# Notebook: a nanobody against a MobA/VirD2-like nuclease domain

The target is a MobA/VirD2-like nuclease domain-containing protein from Bacteroidales, and the sequence used may be one domain of it. Proteins of this family typically nick DNA so that mobile elements can be transferred between cells.

Target sequence: MIAKIIKGSGFRGVINYILDPRKGAELIDSSGVRTDCISHIAQSFIDQTELNPRVSKVVGHISLSFSAQDSSKLSNEWMGQIAREYMEKMGIKDTQYIIRRHFDKEHPHVHIAFNRIDNNGKTISDRNDRSQK

The site is mostly helical, running from S72 to M90, with M1, D70, S75 and R130 contributed by loops. Its character is mixed: W78, I82 and Y86 offer greasy or aromatic surface, E77 and E85 carry negative charge, and K73 and K89 carry positive charge.

The binder is a nanobody, a single antibody domain that touches its target mainly through three loops, CDR1, CDR2 and CDR3. Both chains are numbered sequentially along the sequences shown.

Starting binder sequence: QVQLQESGGGLVQPGGSLRLSCAASGSISDFLFIGWYRQPPGKQREWVATIFGLGTIKYADSVKGRFAISRDNAKNTVYLQMNDLKPEDTAVYYCNALDLDGESWGQGTQVTVSS

Here is the predicted structure of the unmutated complex.
């Protein structure tokens, strides 16, 4: 598994990228967001940023890539569980997120968008950000 | 990387039991997951069981109801209790874990089920 973390300032761009139907994407999980359409997902994230308007880099974006040799065991539930475990270990708790599986590459991979402004208006630390193999 | 050391393999008769252990050099509470794979003679390595850091447990269909994975966080050890063993359970069993620093594998322990 290889993990990459990117911070950003605009939810609409990252949500449109992650939810792009051309990537054969599947929604695995969500928390704290309306999921009836892409615009409502993005607006749910944007609304929570108002709890701490001083923070400019409010977007968390995680990419988790897996070996193609593991593809037979990598169900949506299995990858969803790894994504939730990863967020827990990175201190990404009590916040909004979505988890989407993409099929646009040979290697199984998921994308996570999360709000760096948590459900209590606190900023999620980036001190644990690092690459994984 | 964490180091993983398997033990508890051996020769057992069909219907018998074995308990495998995987000792980790670091805290297993830091793992995203830890579990077991096996490689039967002349076959590809196959997944057996996984325990996730938050406590979720998953089994391969071929071992459900016969095998039980557990952990002791104080000893940094994960166990595989294997009951009702069959000849097709003969394999080298590998401990496998993932933490934020990467994936780790043990050296393997041989399990042989023969009459």

Every structure and every outcome below is computed, not measured at the bench. Each trial mutates the binder and is compared with the template, the best design so far.

## 1. F31E and F52R

Trial 1 combines F31E in CDR1 with F52R in CDR2, and the result is a large predicted loss; the template stays as it is. In the template, binder F52 lies against target W78, Q81 and E85, while F31 only grazes K89. With both mutations the model no longer settles on a trustworthy placement, so no new contacts can be read. A likely reason is that R52 puts a charge where an aromatic ring had been resting on W78, though the pair leaves F31E's share unknown.

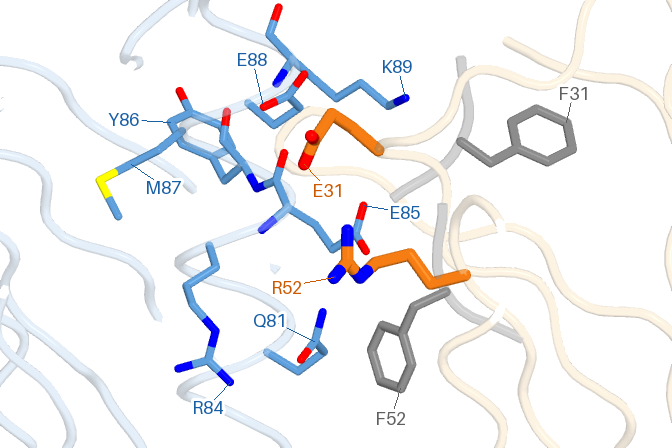
Close-up of F31E and F52R, with the old side chains gray, the new ones orange and target residues including Q81, E85 and K89 blue; the variant is laid onto the earlier design's pose. In every panel, a dashed line is a polar contact in that particular model; the discussion ignores those that don't recur across predictions.

## 2. F33Y and L54G

Trial 2 pairs F33Y in CDR1 with L54G in CDR2, and predicted affinity is essentially unchanged, so the template is kept. Y33 holds the old packing on target W78 and I82 and adds an H-bond to K73. At position 54, the leucine side chain had leaned on E85 and E88; glycine gives that up but keeps its backbone H-bond to E85. The neighbouring G53 loses its own backbone H-bond to E85. Gains and losses may simply offset each other here.

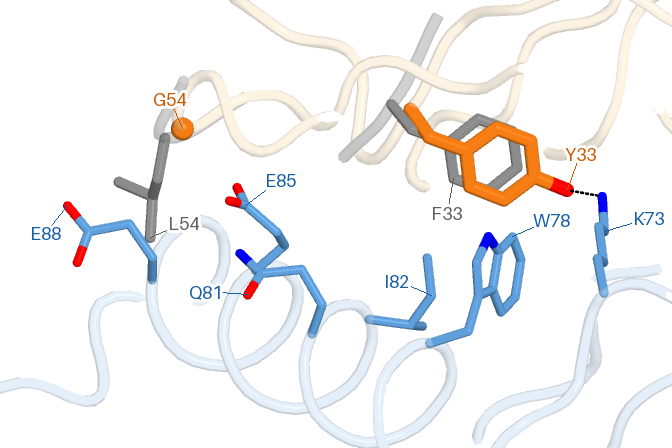
Close-up of F33Y and L54G, with target residues including K73, W78, I82, E85 and E88.

## 3. L54G and L98Q

Trial 3 joins L54G in CDR2 to L98Q in CDR3. The model makes this design more likely to bind, a plain gain, and it becomes the new template. G54 again drops the leucine's packing on E85 and E88 while its backbone H-bond to E85 survives, and G53 again loses its own. In CDR3, Q98 still packs on target M1 and its side chain now H-bonds to the M1 backbone. Elsewhere, L32 reaches I82, Y37 H-bonds to D70 and W47 packs on K73. One plausible reading is that a greasy leucine gains little beside two acidic residues, but the trial does not separate the two mutations.

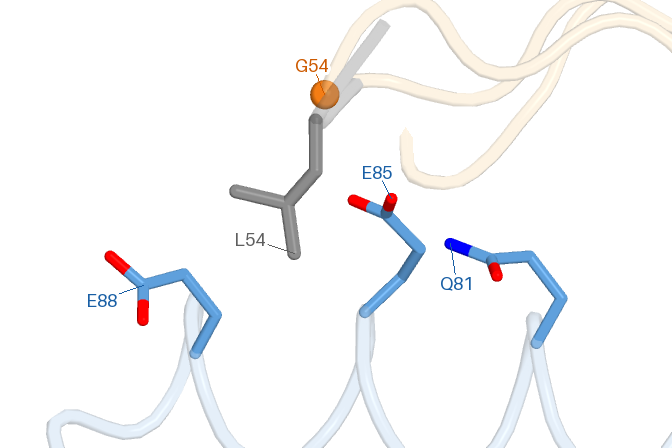
Close-up of L54G, with target residues Q81, E85 and E88.

## 4. F33Y

Trial 4 makes F33Y alone, and predicted affinity increases plainly; Y33 enters the template. The contacts do not explain why: phenylalanine and tyrosine both pack on target W78 and I82, and the H-bond to K73 seen in trial 2 is absent. What can be said is that the site accepts a ring at this position with a polar hydroxyl on it.

The new template also differs from the trial 2 design only at position 98. Since that design merely matched the start, the comparison favors Q98 over L98 when Y33 and G54 are present.

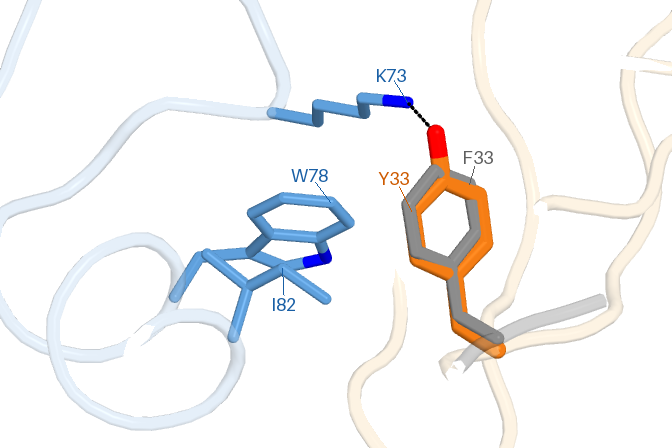
Close-up of F33Y, with target residues K73, W78 and I82.

## 5. L32R and Y33S

Trial 5 changes two CDR1 neighbours, L32R and Y33S, and is expected to hurt badly; the template does not move. Before the change, L32 packs on target I82, E85, Y86 and K89, and Y33 on W78 and I82. Afterwards the predicted placement is too uncertain to interpret. The pair swaps a greasy side chain for a charged one and an aromatic ring for a small polar group, which probably strips cover from W78 and I82. Which mutation does more damage is not shown.

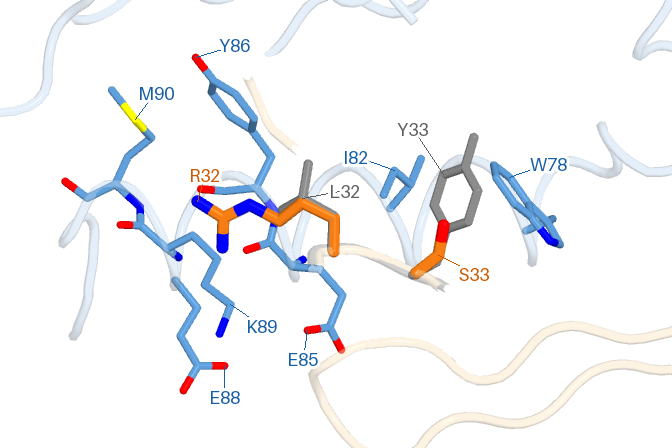
Close-up of L32R and Y33S laid onto the earlier design's pose, with target residues including W78, I82, Y86 and K89.

## 6. L32M and G54R

Trial 6 tests L32M in CDR1 with G54R in CDR2: a predicted loss, clear but not drastic, and the template stands. M32 keeps I82, E85 and Y86, gains M1 and gives up K89. R54 looks attractive on paper, with salt bridges to target E85 and E88 and the backbone H-bond to E85 retained; G53 also regains its backbone H-bond. Yet R54 sits close to R84, and repulsion between like charges may offset part of that benefit. The loss could equally come from M32.

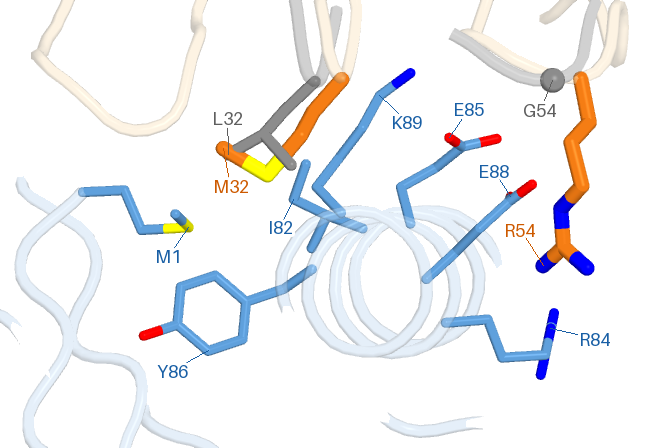
Close-up of L32M and G54R, with target residues including M1, I82, R84, E85 and E88.

## 7. F52G and K58H

Trial 7 puts F52G and K58H together in CDR2, and the design is far less likely to bind, by the model. Nothing is carried forward. F52 had been packing on target W78, Q81, I82 and E85, while K58 paired its charge with E77 and lay on W78. The variant has no dependable predicted placement. Glycine has no side chain to replace the ring, which is a reasonable suspect, but K58H also weakens or removes a positive charge facing E77, and its effect is not isolated.

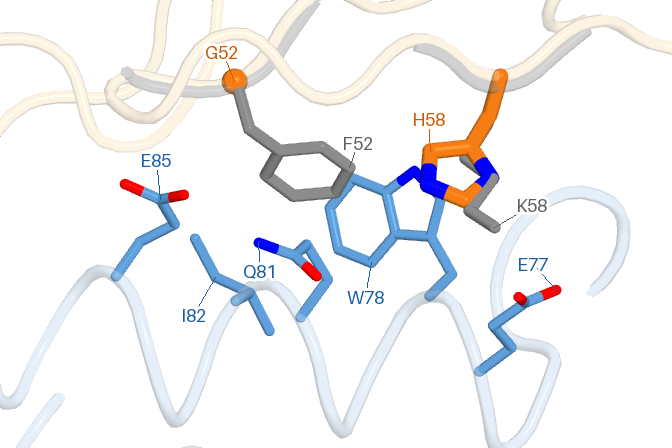
Close-up of F52G and K58H laid onto the earlier design's pose, with target residues E77, W78, Q81, I82 and E85.

## 8. Y33S and T50V

Trial 8 combines Y33S in CDR1 with T50V in CDR2, giving another large predicted loss and leaving the template alone. This time the contacts can be read. S33 retains only faint contact with target W78 and I82, and V50 hardly meets W78, where T50 had packed. K58 also loses its packing on W78 and Y37 its H-bond to D70, while L32 picks up M1. Serine is too small to replace the tyrosine ring, which probably contributes, although T50V may contribute too.

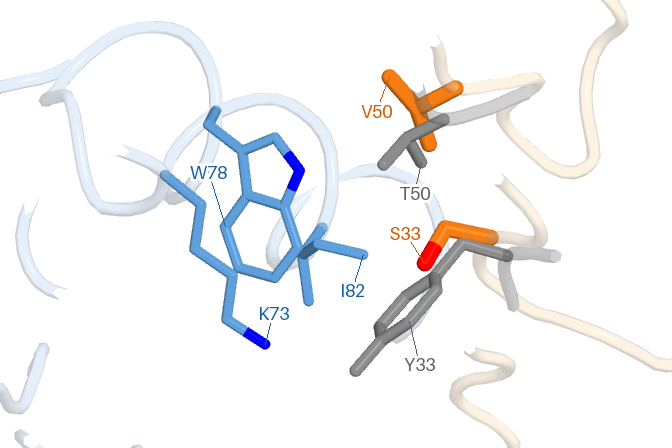
Close-up of Y33S and T50V, with target residues K73, W78 and I82.

## 9. L32M and T56S

Trial 9 brings L32M in CDR1 together with T56S in CDR2, and predicted affinity decreases plainly; the template is retained. As in trial 6, M32 trades contact with target K89 for contact with M1. S56 still packs on Q81, as T56 did. The contacts give no firm explanation. L32M is common to both losing pairs, which makes it a suspect, but it has never been tested alone.

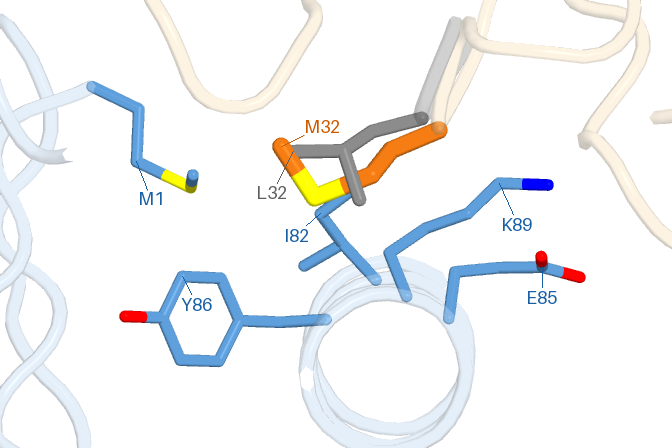
Close-up of L32M, with target residues M1, I82, E85, Y86 and K89.

## 10. Y33F and G53R

Trial 10 returns position 33 to phenylalanine, Y33F, and adds G53R in CDR2. The outcome is a steep predicted loss, and the template remains. Y33 had packed on target W78 and I82, and G53 had only slight contact with E85; the variant yields no placement worth reading. Y33F by itself would recreate the trial 3 design, which was placed confidently, so the collapse depends on G53R. Replacing the smallest residue with a long, charged one may simply demand too much room.

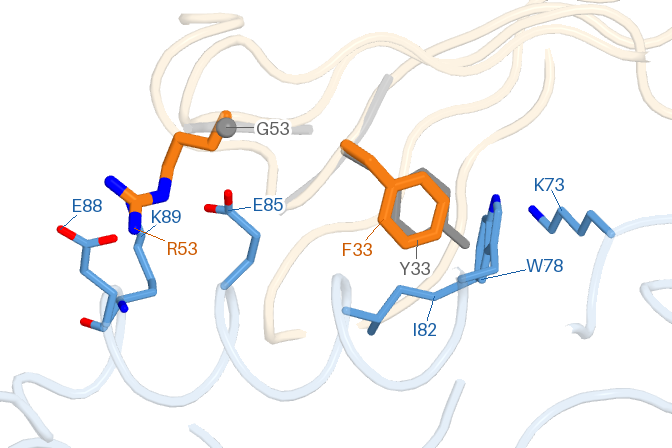
Close-up of Y33F and G53R, with target residues including K73, W78, I82, E85 and K89.

## 11. K58F and Q98M

Trial 11 carries K58F in CDR2 and Q98M in CDR3, and the pair is expected to help, by a plain margin; both enter the template. F58 gives up the salt bridge to target E77 but packs on E77, W78 and Q81. M98 loses the H-bond to the M1 backbone and still packs on M1. T50 now H-bonds to W78, and W47 reaches S72. An aromatic ring probably suits the neighbourhood of W78, though the gain cannot be divided between the mutations.

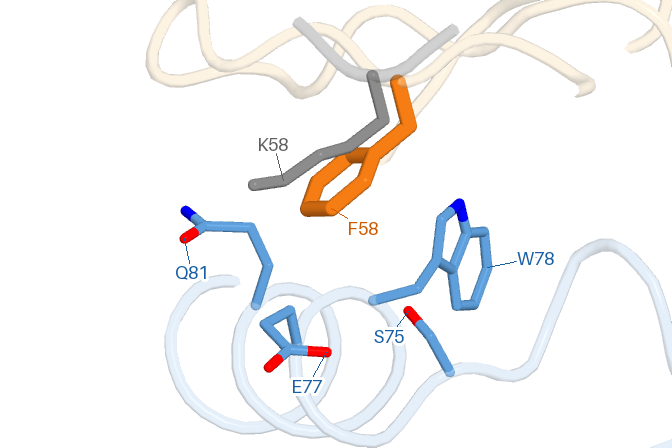
Close-up of K58F, with target residues S75, E77, W78 and Q81.

## 12. D30Q and T50D

Trial 12 introduces D30Q in CDR1 and T50D in CDR2, and by the model binding becomes much less likely. The template is unchanged. D30 had only slight contact with target K89, whereas T50 both packed on W78 and H-bonded to it. No reliable placement is predicted for the variant. Setting a negative charge against the aromatic W78 is the likelier problem, but D30Q cannot be cleared.

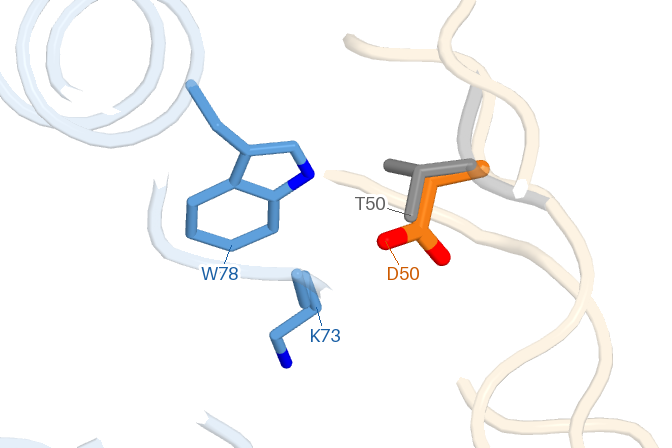
Close-up of T50D laid onto the earlier design's pose, with target residues K73 and W78.

## 13. F52Y and G53R

Trial 13 makes two adjacent CDR2 mutations, F52Y and G53R, with a severe predicted loss; the template holds. F52 had packed on target W78, Q81, I82 and E85, and G53 had scarcely met E85. Once more the model cannot place the binder with confidence. G53R now appears in two failed pairs, but this trial alone does not show whether F52Y is harmless.

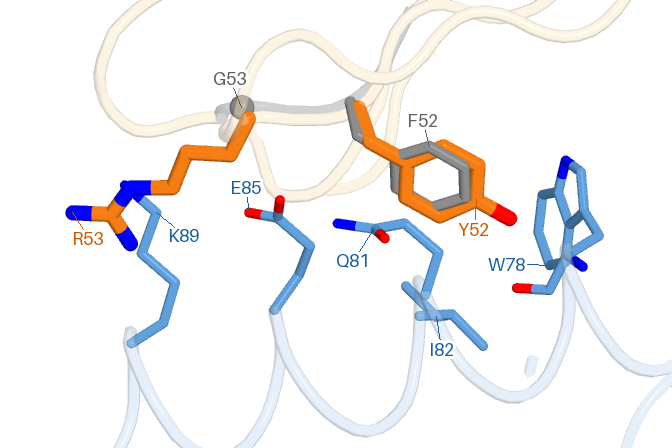
Close-up of F52Y and G53R laid onto the earlier design's pose, with target residues W78, Q81, I82, E85 and K89.

## 14. F52Y

Trial 14 tests F52Y by itself, and the predicted loss is again large, so F52 stays in the template. The confident placement disappears with this single mutation. Tyrosine differs from phenylalanine only by a hydroxyl, so the likely inference is that this packed spot, beside target W78 and I82, does not accommodate the added polar group. The contrast with position 33, where the same swap is favored, shows that the two rings are not interchangeable.

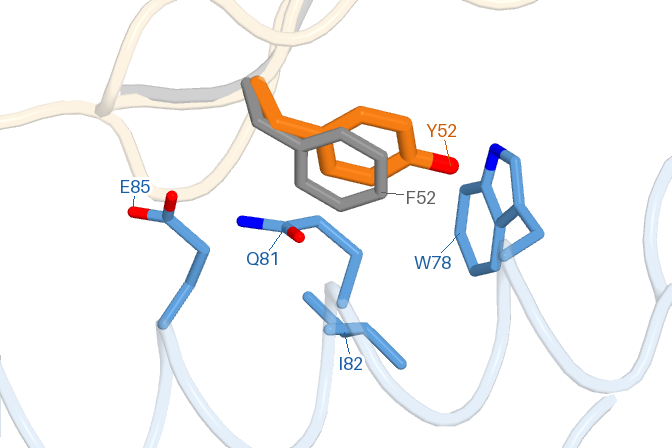
Close-up of F52Y laid onto the earlier design's pose, with target residues W78, Q81, I82 and E85.

## 15. T56N and D101G

Trial 15 places T56N in CDR2 alongside D101G in CDR3, and the prediction barely shifts; the template is kept. N56 still packs on target Q81 and adds an H-bond to it. G101 loses the salt bridge that D101 made with R130, leaving only faint contact with S131. A polar gain and a charge-pair loss may cancel, but the trial cannot confirm it.

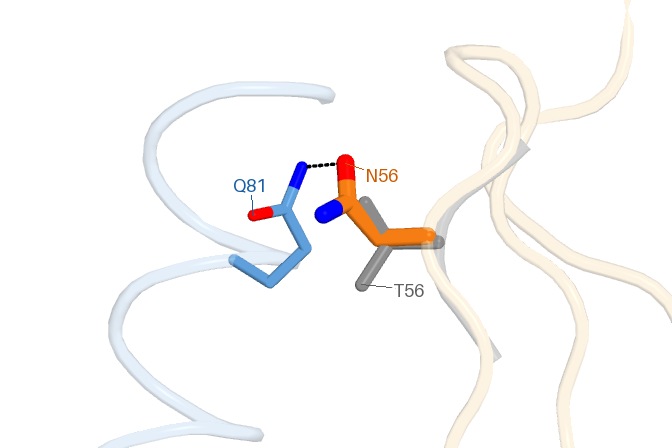
Close-up of T56N, with target residue Q81.

## The final design

The overall best is the template from trial 11, carrying F33Y, L54G, K58F and L98M relative to the start. Its predicted improvement over the starting design is large, and its modelled interface is confident.

Final binder sequence: QVQLQESGGGLVQPGGSLRLSCAASGSISDFLYIGWYRQPPGKQREWVATIFGGGTIFYADSVKGRFAISRDNAKNTVYLQMNDLKPEDTAVYYCNAMDLDGESWGQGTQVTVSS

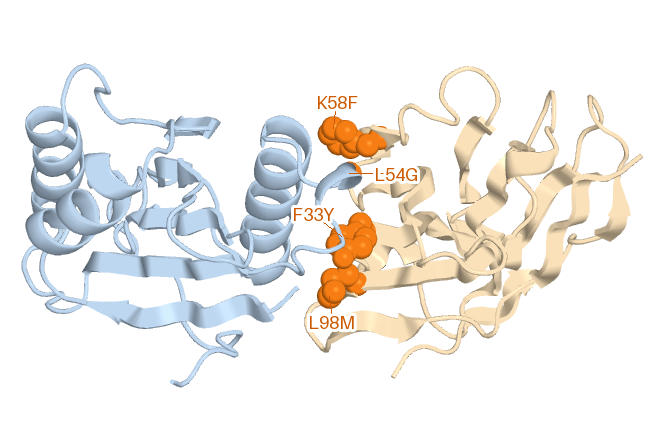
The whole final complex, with the target pale blue, the binder pale orange and the side chains that differ from the start shown as orange spheres.

## What this target wants from a binder

The predictions favor a binder that covers W78 and I82 with rings. Position 52 is the strictest: arginine, glycine and tyrosine all fare far worse there, and tyrosine does so alone, so phenylalanine should stay. Position 33 also favors a ring, with tyrosine ahead of phenylalanine; serine appears only in heavily losing pairs. At position 58, phenylalanine is promising beside W78, although its gain arrived with Q98M.

Around this core, L32 is best kept, since its arginine and methionine replacements appear only in losing pairs. T50 is also worth keeping beside W78; valine and aspartate both accompany large losses. Position 53 should remain glycine, as arginine there is tied to a lost placement. Position 54 does well as glycine, whose backbone still reaches E85, while arginine's salt bridges bring no overall gain in the pair tested.

At the edges, the evidence is softer. Position 98 favors glutamine over leucine in one context, and methionine arrives with a further gain; all three touch M1. Position 56 seems to tolerate asparagine, and the D101 salt bridge to R130 may not be essential, but those two were changed together. The main things to avoid are charge or lost bulk at the W78 and I82 contacts, and trusting a new salt bridge or H-bond to outweigh a poor fit.